User: What chemical problem does a helical site on a spore coat protein from an unclassified Clostridium pose for a nanobody?

Target, possibly a single domain: MSNEIAPQEAFGTHELISFKNVCLTKSVTMSPLISDQGLKAILEENINTEKRQITELKGLIEKAAACAASK

Starting nanobody: EVQLVESGGGVVQPGGSLRLSCAASGSISNVLATAWYRQAPGKQRELVALITDDGYIVSADSVKGRFTISRVNAKDTVYLQMNSLRPEDTALYYCYMFTFSSGRIQHYWGQGTLVTVSS

In silico complex, binder last:
């Protein structure tokens, strides 16, 4: 199995993390200002999803970096 | 119940500076984000600045270049450095923390510290 992420793939993953962090941050800033419980629930579910996906993407970059360092 | 405690508010002349600080009265774990919000008389509460556990920072356009949010040891103390203050910055400033653990979200608010900018 390849232990390397191509430079273009690593760059794309960092860009996706940045995009998701922007979305997450905006959702978190809005959450305490919303009084409609239905809308608040949707927003908080999105926050949960975005945080999970950011964590997974960071894990992929960590694995790629560790493999590169061992070579 | 854990309370957020703000300090550093006061009266200042236009162009002046203030540093707000916020600390929890007890232990809060799993803080995803810490922020400052403000509410001027007759206005809706609005975001001033937010910092995430990863260090990502967002600021309102109206305060960019003038206000800086920062934290020490991730979750212990959060600061808002306010420079080049204007009369329109007059508001009650609230500290806010957002925690997230295993799908459980909690919101913590301070009671606010008043900032008045006038000559």
């Amino acid at each position: 199995m390849s232990n390397e992420i191509a430079p273009q793939e690593a760059f794309g993953t960092h860009e996706l993390i940045s995009f998701k962090n922007v979305c997450l941050t905006k959702s978190v800033t809005m959450s305490p200002l919303i009084s409609d419980q239905g809308l608040k629930a949707i927003l908080e579910e999105n926050i949960n999803t975005e945080k999970r996906q950011i964590t997974e993407l960071k894990g992929l970059i960590e694995k790629a970096a560790a493999c590169a360092a061992s070579k | 119940e854990v309370q957020l405690v703000e300090s550093g508010g006061g009266v200042v002349q236009p162009g002046g500076s203030l540093r707000l600080s916020c600390a929890a009265s007890g232990s809060i774990s799993n803080v995803l984000a810490t922020a400052w919000y403000r509410q001027a008389p007759g206005k809706q509460r609005e975001l001033v600045a937010l910092i995430t556990d990863d260090g990502y920072i967002v600021s309102a356009d109206s305060v960019k270049g003038r206000f800086t949010i920062s934290r020490v040891n991730a979750k212990d103390t959060v600061y808002l450095q306010m420079n080049s203050l204007r009369p329109e910055d007059t508001a009650l400033y609230y500290c806010y923390m957002f925690t997230f653990s295993s799908g459980r979200i909690q919101h913590y608010w301070g009671q606010g510290t008043l900032v008045t900018v006038s000559s």

Reply: The helices mix nonpolar and polar side chains, so a binder must cover the former without stranding the latter. All structures and binding outcomes here are computed, not measured. Numbering is sequential along each chain, not by an antibody scheme. Each mutant is compared with the template, the best design so far. The starting template has no reliable pose, so its contacts are unknown.

User: Is predicted binding stronger or weaker with Q106H, in CDR3?

Reply: Weaker. The pose stays uncertain, so no contact explains why.

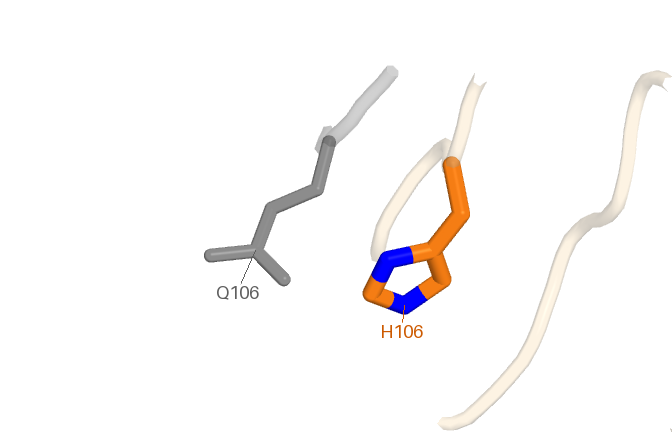
Q106H has no target residue nearby; close-ups show old side chains gray, new ones orange and target residues blue. Dashes in these pictures mark polar contacts in a single prediction; only those that persist from model to model count as bonds in the text.

User: If L32M+D54N+F98K+G103Y, spanning all three CDRs, were the only difference, would predicted binding hold?

Reply: No, it would decrease. No clear pose emerges, and no single substitution can be blamed.

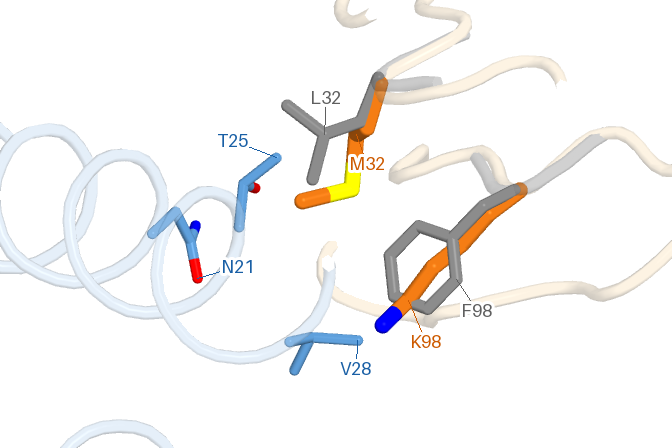
F98K and L32M near target Asn21, Thr25 and Val28, with the old binder laid onto the new pose.

User: Is D54Y+V58Q+Y96L+F100W, in CDR2 and CDR3, a predicted upgrade?

Reply: No, a downgrade, with the placement still unresolved.

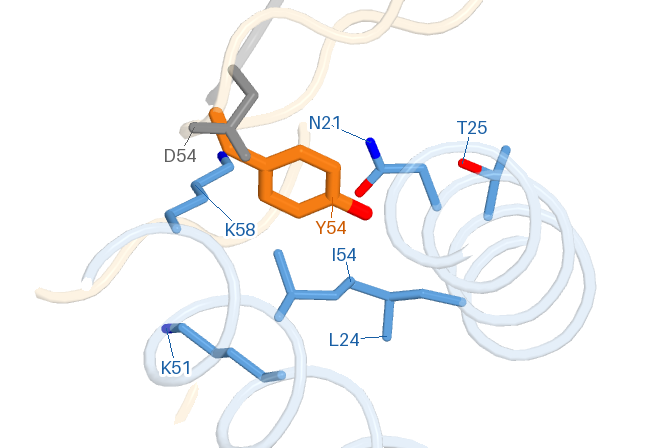
D54Y near target Asn21, Leu24, Thr25, Lys51, Ile54 and Lys58.

User: Is G103S, in CDR3, bad news for predicted binding?

Reply: It's neutral news. Ser103 hydrogen-bonds to target Asn48, but brings no clear gain and is not kept.

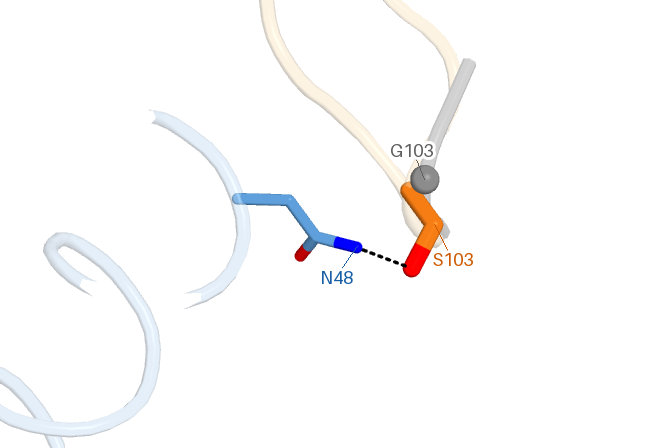
G103S beside target Asn48.

User: What is predicted for Y96R+F100I+G103D+I105R, all in CDR3?

Reply: Decline. Adding three charges may make the loop harder to bury, but there is no dependable pose to check.

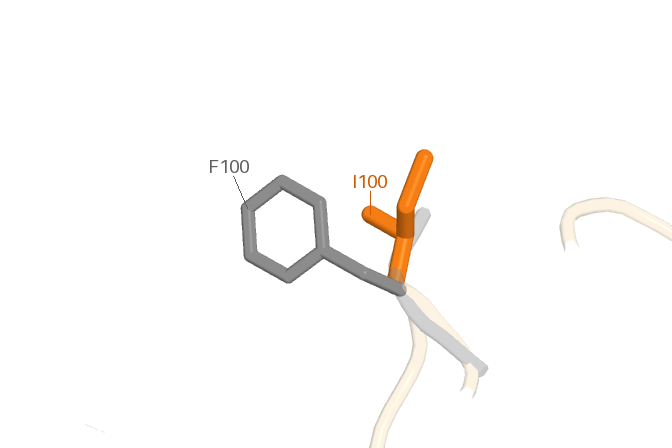
F100I, with the old binder laid onto the new pose and no target residue nearby.

User: Stronger or weaker in the prediction: L50E+D54S, in CDR2?

Reply: Weaker. Trading leucine for a carboxylate may cost packing, though the pose remains doubtful.

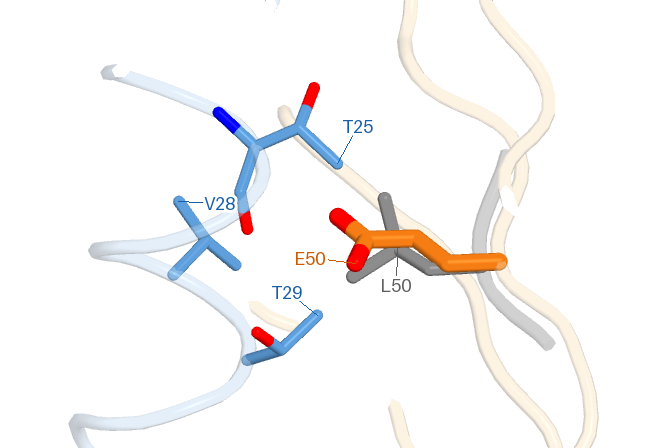
L50E near target Thr25, Val28 and Thr29.

User: With only H107Q, in CDR3, would predicted binding stay the same?

Reply: No, it would fall, with no trustworthy contacts to explain it.

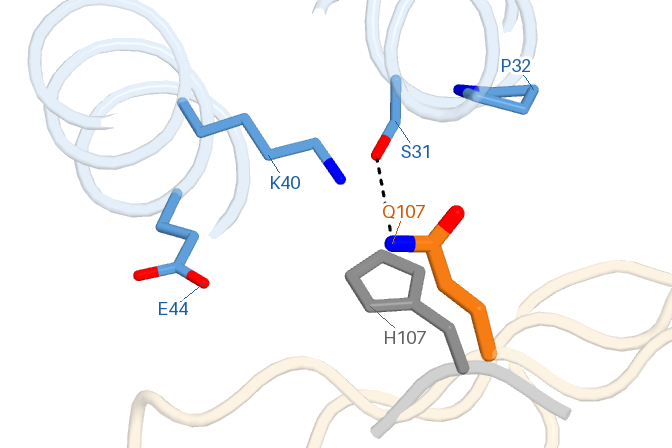
H107Q near target Ser31, Pro32, Lys40 and Glu44.

User: Is T52S+H107S, in CDR2 and CDR3, an expected upgrade?

Reply: No, a sideways move, so the template stays. Ser52 grazes target Thr25, and Ser107 finds no consistent partner.

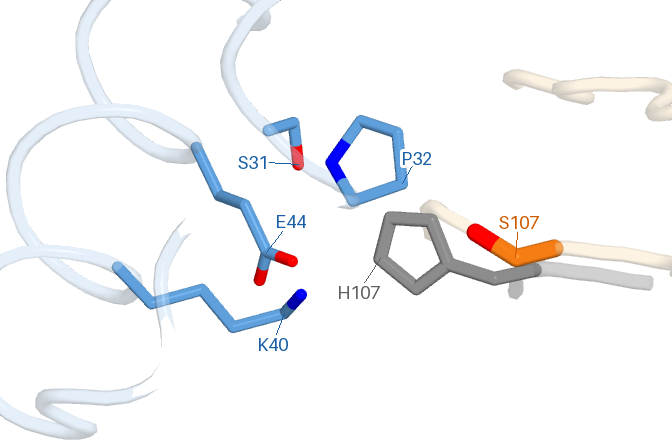
H107S near target Ser31, Pro32, Lys40 and Glu44.

User: Does F98L, in CDR3, spell trouble for predicted binding?

Reply: No, binding is predicted to rise, and this becomes the template. Leu98 lightly touches target Val28 and Ile47. A smaller aliphatic side chain probably fits against them more easily than a rigid ring.

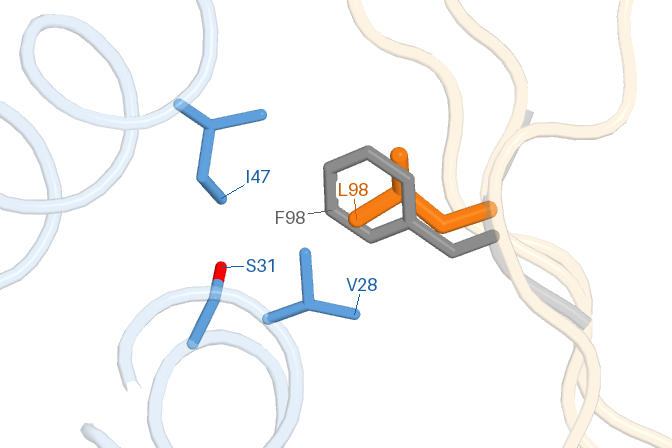
F98L near target Val28, Ser31 and Ile47.

User: A verdict on the predicted effect of L98I, given that light contact with target Val28 and Ile47?

Reply: None. Isoleucine brushes the same pair, suggesting that branching matters little at this size. Leu98 stays.

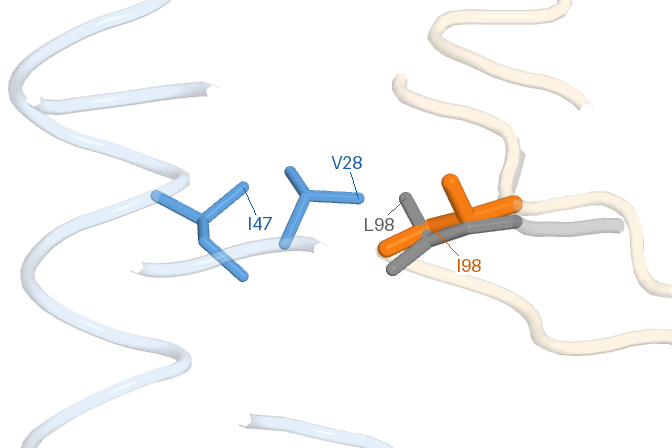
L98I beside target Val28 and Ile47.

User: Leu32 in CDR1 rests on target Leu24 and Lys51, and Ile105 in CDR3 on target Glu44 and Ile47. Is L32F+I105A predicted stronger or weaker?

Reply: Much stronger, making it the template. Phe32 covers target Leu24 and Val28, and the Ala105 backbone hydrogen-bonds to target Asn48. Binder Tyr56, Leu98 and Phe100 now pack against target Thr25, Val28 and Ile47, respectively. Binder Leu50 leaves target Val28, and Asp53 and Asp54 lose salt bridges to target Lys51 and Lys58. The ring may add nonpolar cover while alanine lets CDR3 settle closer, but their shares cannot be separated.

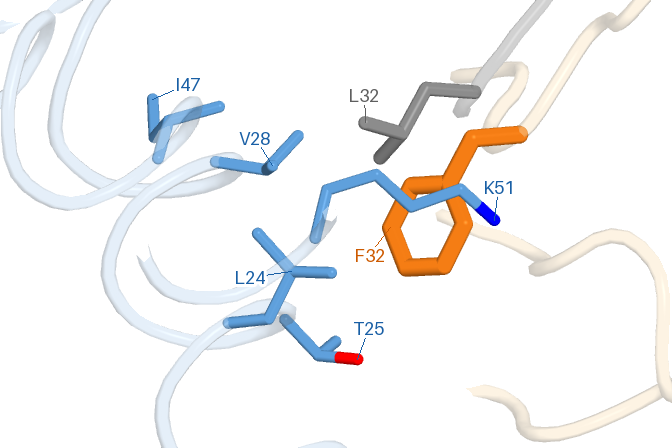
L32F near target Leu24, Thr25, Val28, Ile47 and Lys51.

User: Binder Leu50, Thr52 and Leu98 contact target Thr29, Thr25 and Val28, respectively, while Gly55 has no regular partner. Would L50Y+T52Q+G55D+L98I leave predicted binding unchanged?

Reply: No, it would increase, and all four carry forward. Tyr50 spans target Thr25 and Thr29, Gln52 hydrogen-bonds to target Asn21, Ile98 stays on target Val28, and Asp55 remains unengaged. Binder Phe32 shifts from target Val28 to Lys51, and binder Tyr96 from target Pro32 to Val28. The broader ring and longer amide plausibly help by reaching more of the helix, though neither is tested alone.

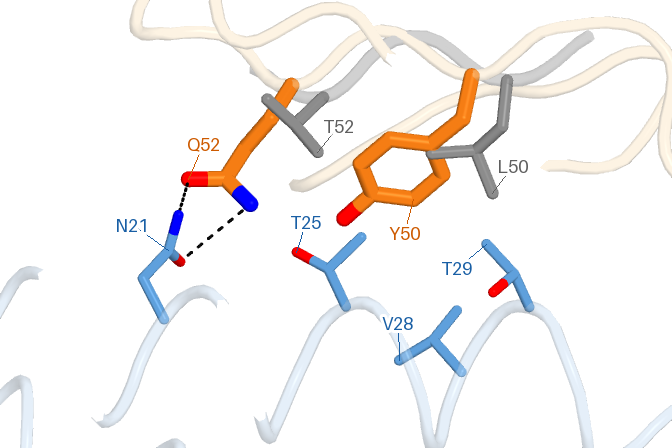
L50Y and T52Q near target Asn21, Thr25, Val28 and Thr29.

User: Ile98 sits on target Val28. Is I98Y a predicted upgrade?

Reply: No, a large downgrade. Tyr98 reaches target Ile47 as well as Val28, but binder Tyr37, Tyr56 and Tyr96 lose their packing on target Pro32, Thr25 and Val28, respectively, as other contacts form. Like the original phenylalanine, the ring seems too bulky, disturbing the surrounding fit.

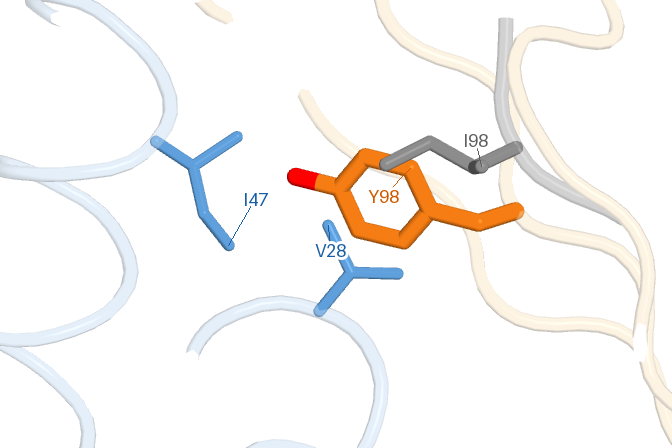
I98Y beside target Val28 and Ile47.

User: Tyr50 lies across target Thr25 and Thr29, and Asp54 has no steady partner. Is Y50N+D54G bad news in the prediction?

Reply: Yes, predicted binding suffers badly. Asn50 keeps only target Thr29, and Gly54 makes no lasting contact. Binder Gln52 trades its bond to target Asn21 for packing on Thr25, and binder Tyr96 slips from target Val28 to Pro32. Losing the ring is a likely cause, though glycine could also loosen CDR2.

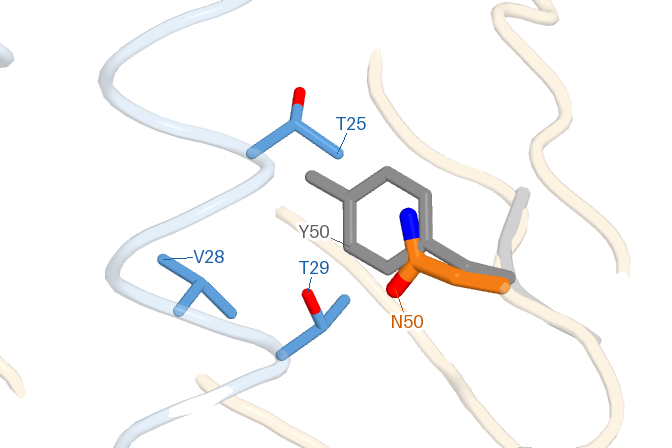
Y50N near target Thr25, Val28 and Thr29.

User: Phe32 touches target Leu24 and Lys51, Tyr50 both threonines, Gln52 target Asn21, and Tyr56 target Thr25. How would you sum up the prediction for F32I+Y50L+Q52T+Y56F?

Reply: Decline, and a steep one. Ile32 retains only target Lys51 and Leu50 only target Thr29, while Thr52 and Phe56 just skim target Thr25. Binder Phe100 loses target Ile47. Binder Asp53 regains its salt bridge to target Lys51, which apparently cannot offset the thinner packing and lost hydrogen bond.

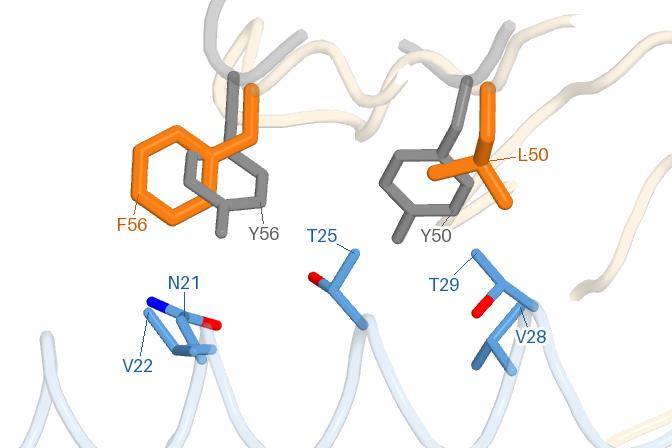
Y50L and Y56F near target Asn21, Val22, Thr25, Val28 and Thr29.

User: Tyr50 covers the target threonines, Asp54 is free, Arg104 grazes target Asn48, and His107 packs against and hydrogen-bonds to target Glu44. Stronger or weaker, as modelled, for Y50K+D54E+R104G+H107I?

Reply: Far weaker, and the pose becomes unreliable. Lysine puts a charge where the ring lay, and isoleucine cannot hydrogen-bond through its side chain. Either might contribute.

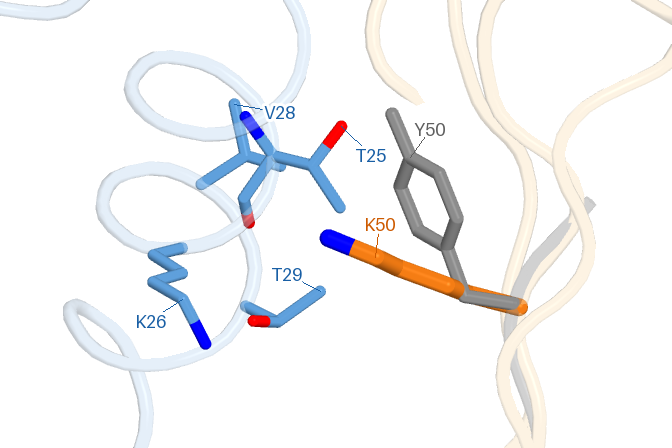
Y50K near target Thr25, Lys26, Val28 and Thr29, with the mutant laid onto the template's pose.

User: Ile98 meets target Val28, Phe100 target Ile47 and Lys51, and the Ala105 backbone target Asn48, with Tyr50 as before. Would predicted binding hold with Y50T+I98M+F100Y+A105I?

Reply: No, it would drop sharply. Thr50 touches only target Thr29, and Met98 reaches target Val28 and Ile47. Tyr100 keeps target Lys51 and hydrogen-bonds to Asn48, but leaves Ile47. Ile105 packs on target Glu44 and Ile47 without the backbone bond, and binder Gln52 loses target Asn21. Bulk at 105 may hold CDR3 away, though the other substitutions confound this.

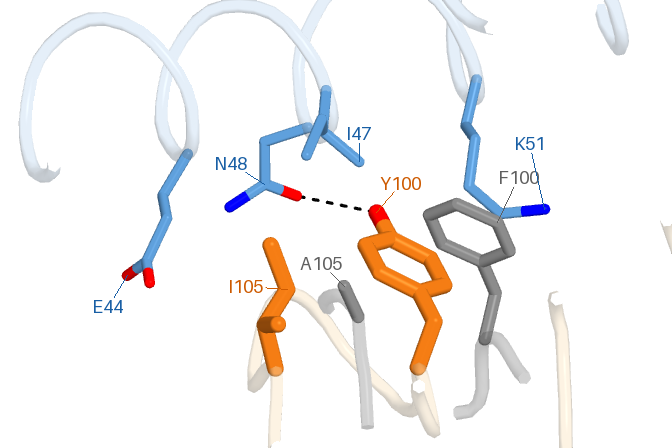
F100Y and A105I near target Glu44, Ile47, Asn48 and Lys51.

User: With Phe32 on target Leu24 and Lys51, and Ala105 bonded to target Asn48, is F32E+A105L an expected upgrade?

Reply: No, a severe downgrade, leaving no credible pose. A carboxylate probably suits target Leu24 poorly, and leucine may crowd CDR3.

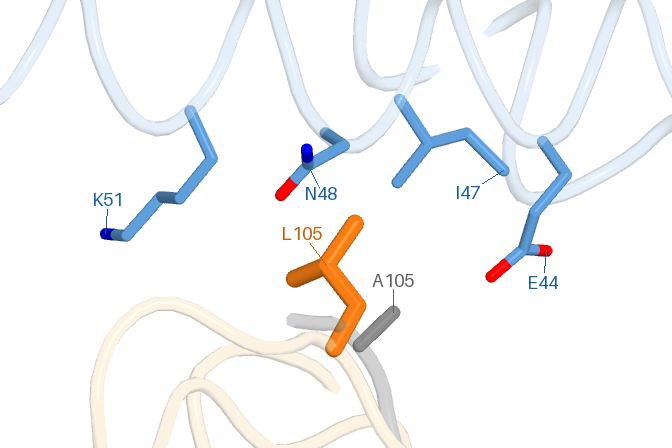
A105L near target Glu44, Ile47, Asn48 and Lys51.

User: Ile98 packs against target Val28, and Phe100 against target Ile47 and Lys51. Is I98V+F100D bad news for modelled binding?

Reply: Yes, the predicted loss is large. Val98 only brushes target Val28, and Asp100 only skims target Lys51, forming no salt bridge. Binder Tyr50 gains target Val28 and Tyr96 gains target Pro32, but that seemingly cannot replace the lost nonpolar cover.

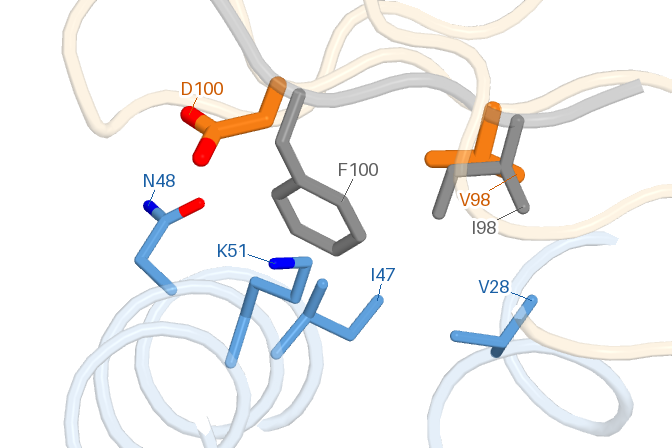
F100D and I98V near target Val28, Ile47, Asn48 and Lys51.

User: Which design comes out best?

Reply: The one carrying L32F+L50Y+T52Q+G55D+F98I+I105A, which has a confidently modelled interface and far better predicted binding than the start.

Its sequence: EVQLVESGGGVVQPGGSLRLSCAASGSISNVFATAWYRQAPGKQRELVAYIQDDDYIVSADSVKGRFTISRVNAKDTVYLQMNSLRPEDTALYYCYMITFSSGRAQHYWGQGTLVTVSS

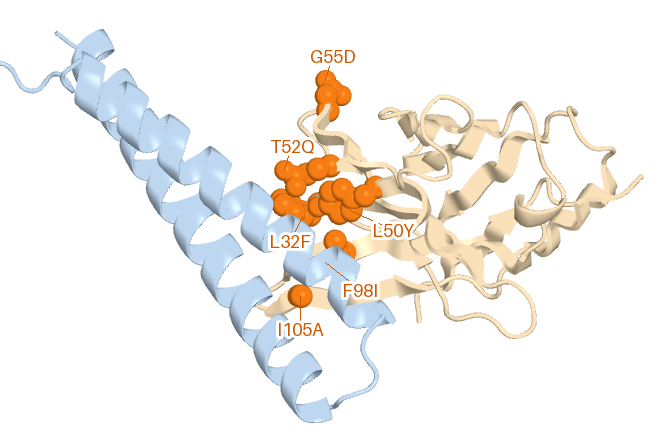
The final complex, with the target pale blue, the binder pale orange and changed side chains as orange spheres.

User: So what does this target want from a binder?

Reply: The predictions favor broad packing edged with hydrogen bonds. The clearest evidence is at binder position 98, where leucine or isoleucine suits target Val28 and aromatic rings fare worse.

Mostly from combined substitutions, they also favor aromatics at 32 for target Leu24 and Lys51, at 50 and 56 for the target threonines, and at 100 for target Ile47 and Lys51. Gln52 reaches target Asn21, a small residue at 105 accompanies the backbone bond to target Asn48, and His107 pairs with target Glu44. Binder Tyr96 adds cover on target Val28, while framework Tyr37, Arg45, Leu47 and Trp109 together enclose target Thr29, Pro32 and Leu33.

They disfavor rings at 98, bulk at 105, and charged or smaller replacements at 32, 50 and 100. An added salt bridge or hydrogen bond is not predicted to make up for lost packing in these mutants.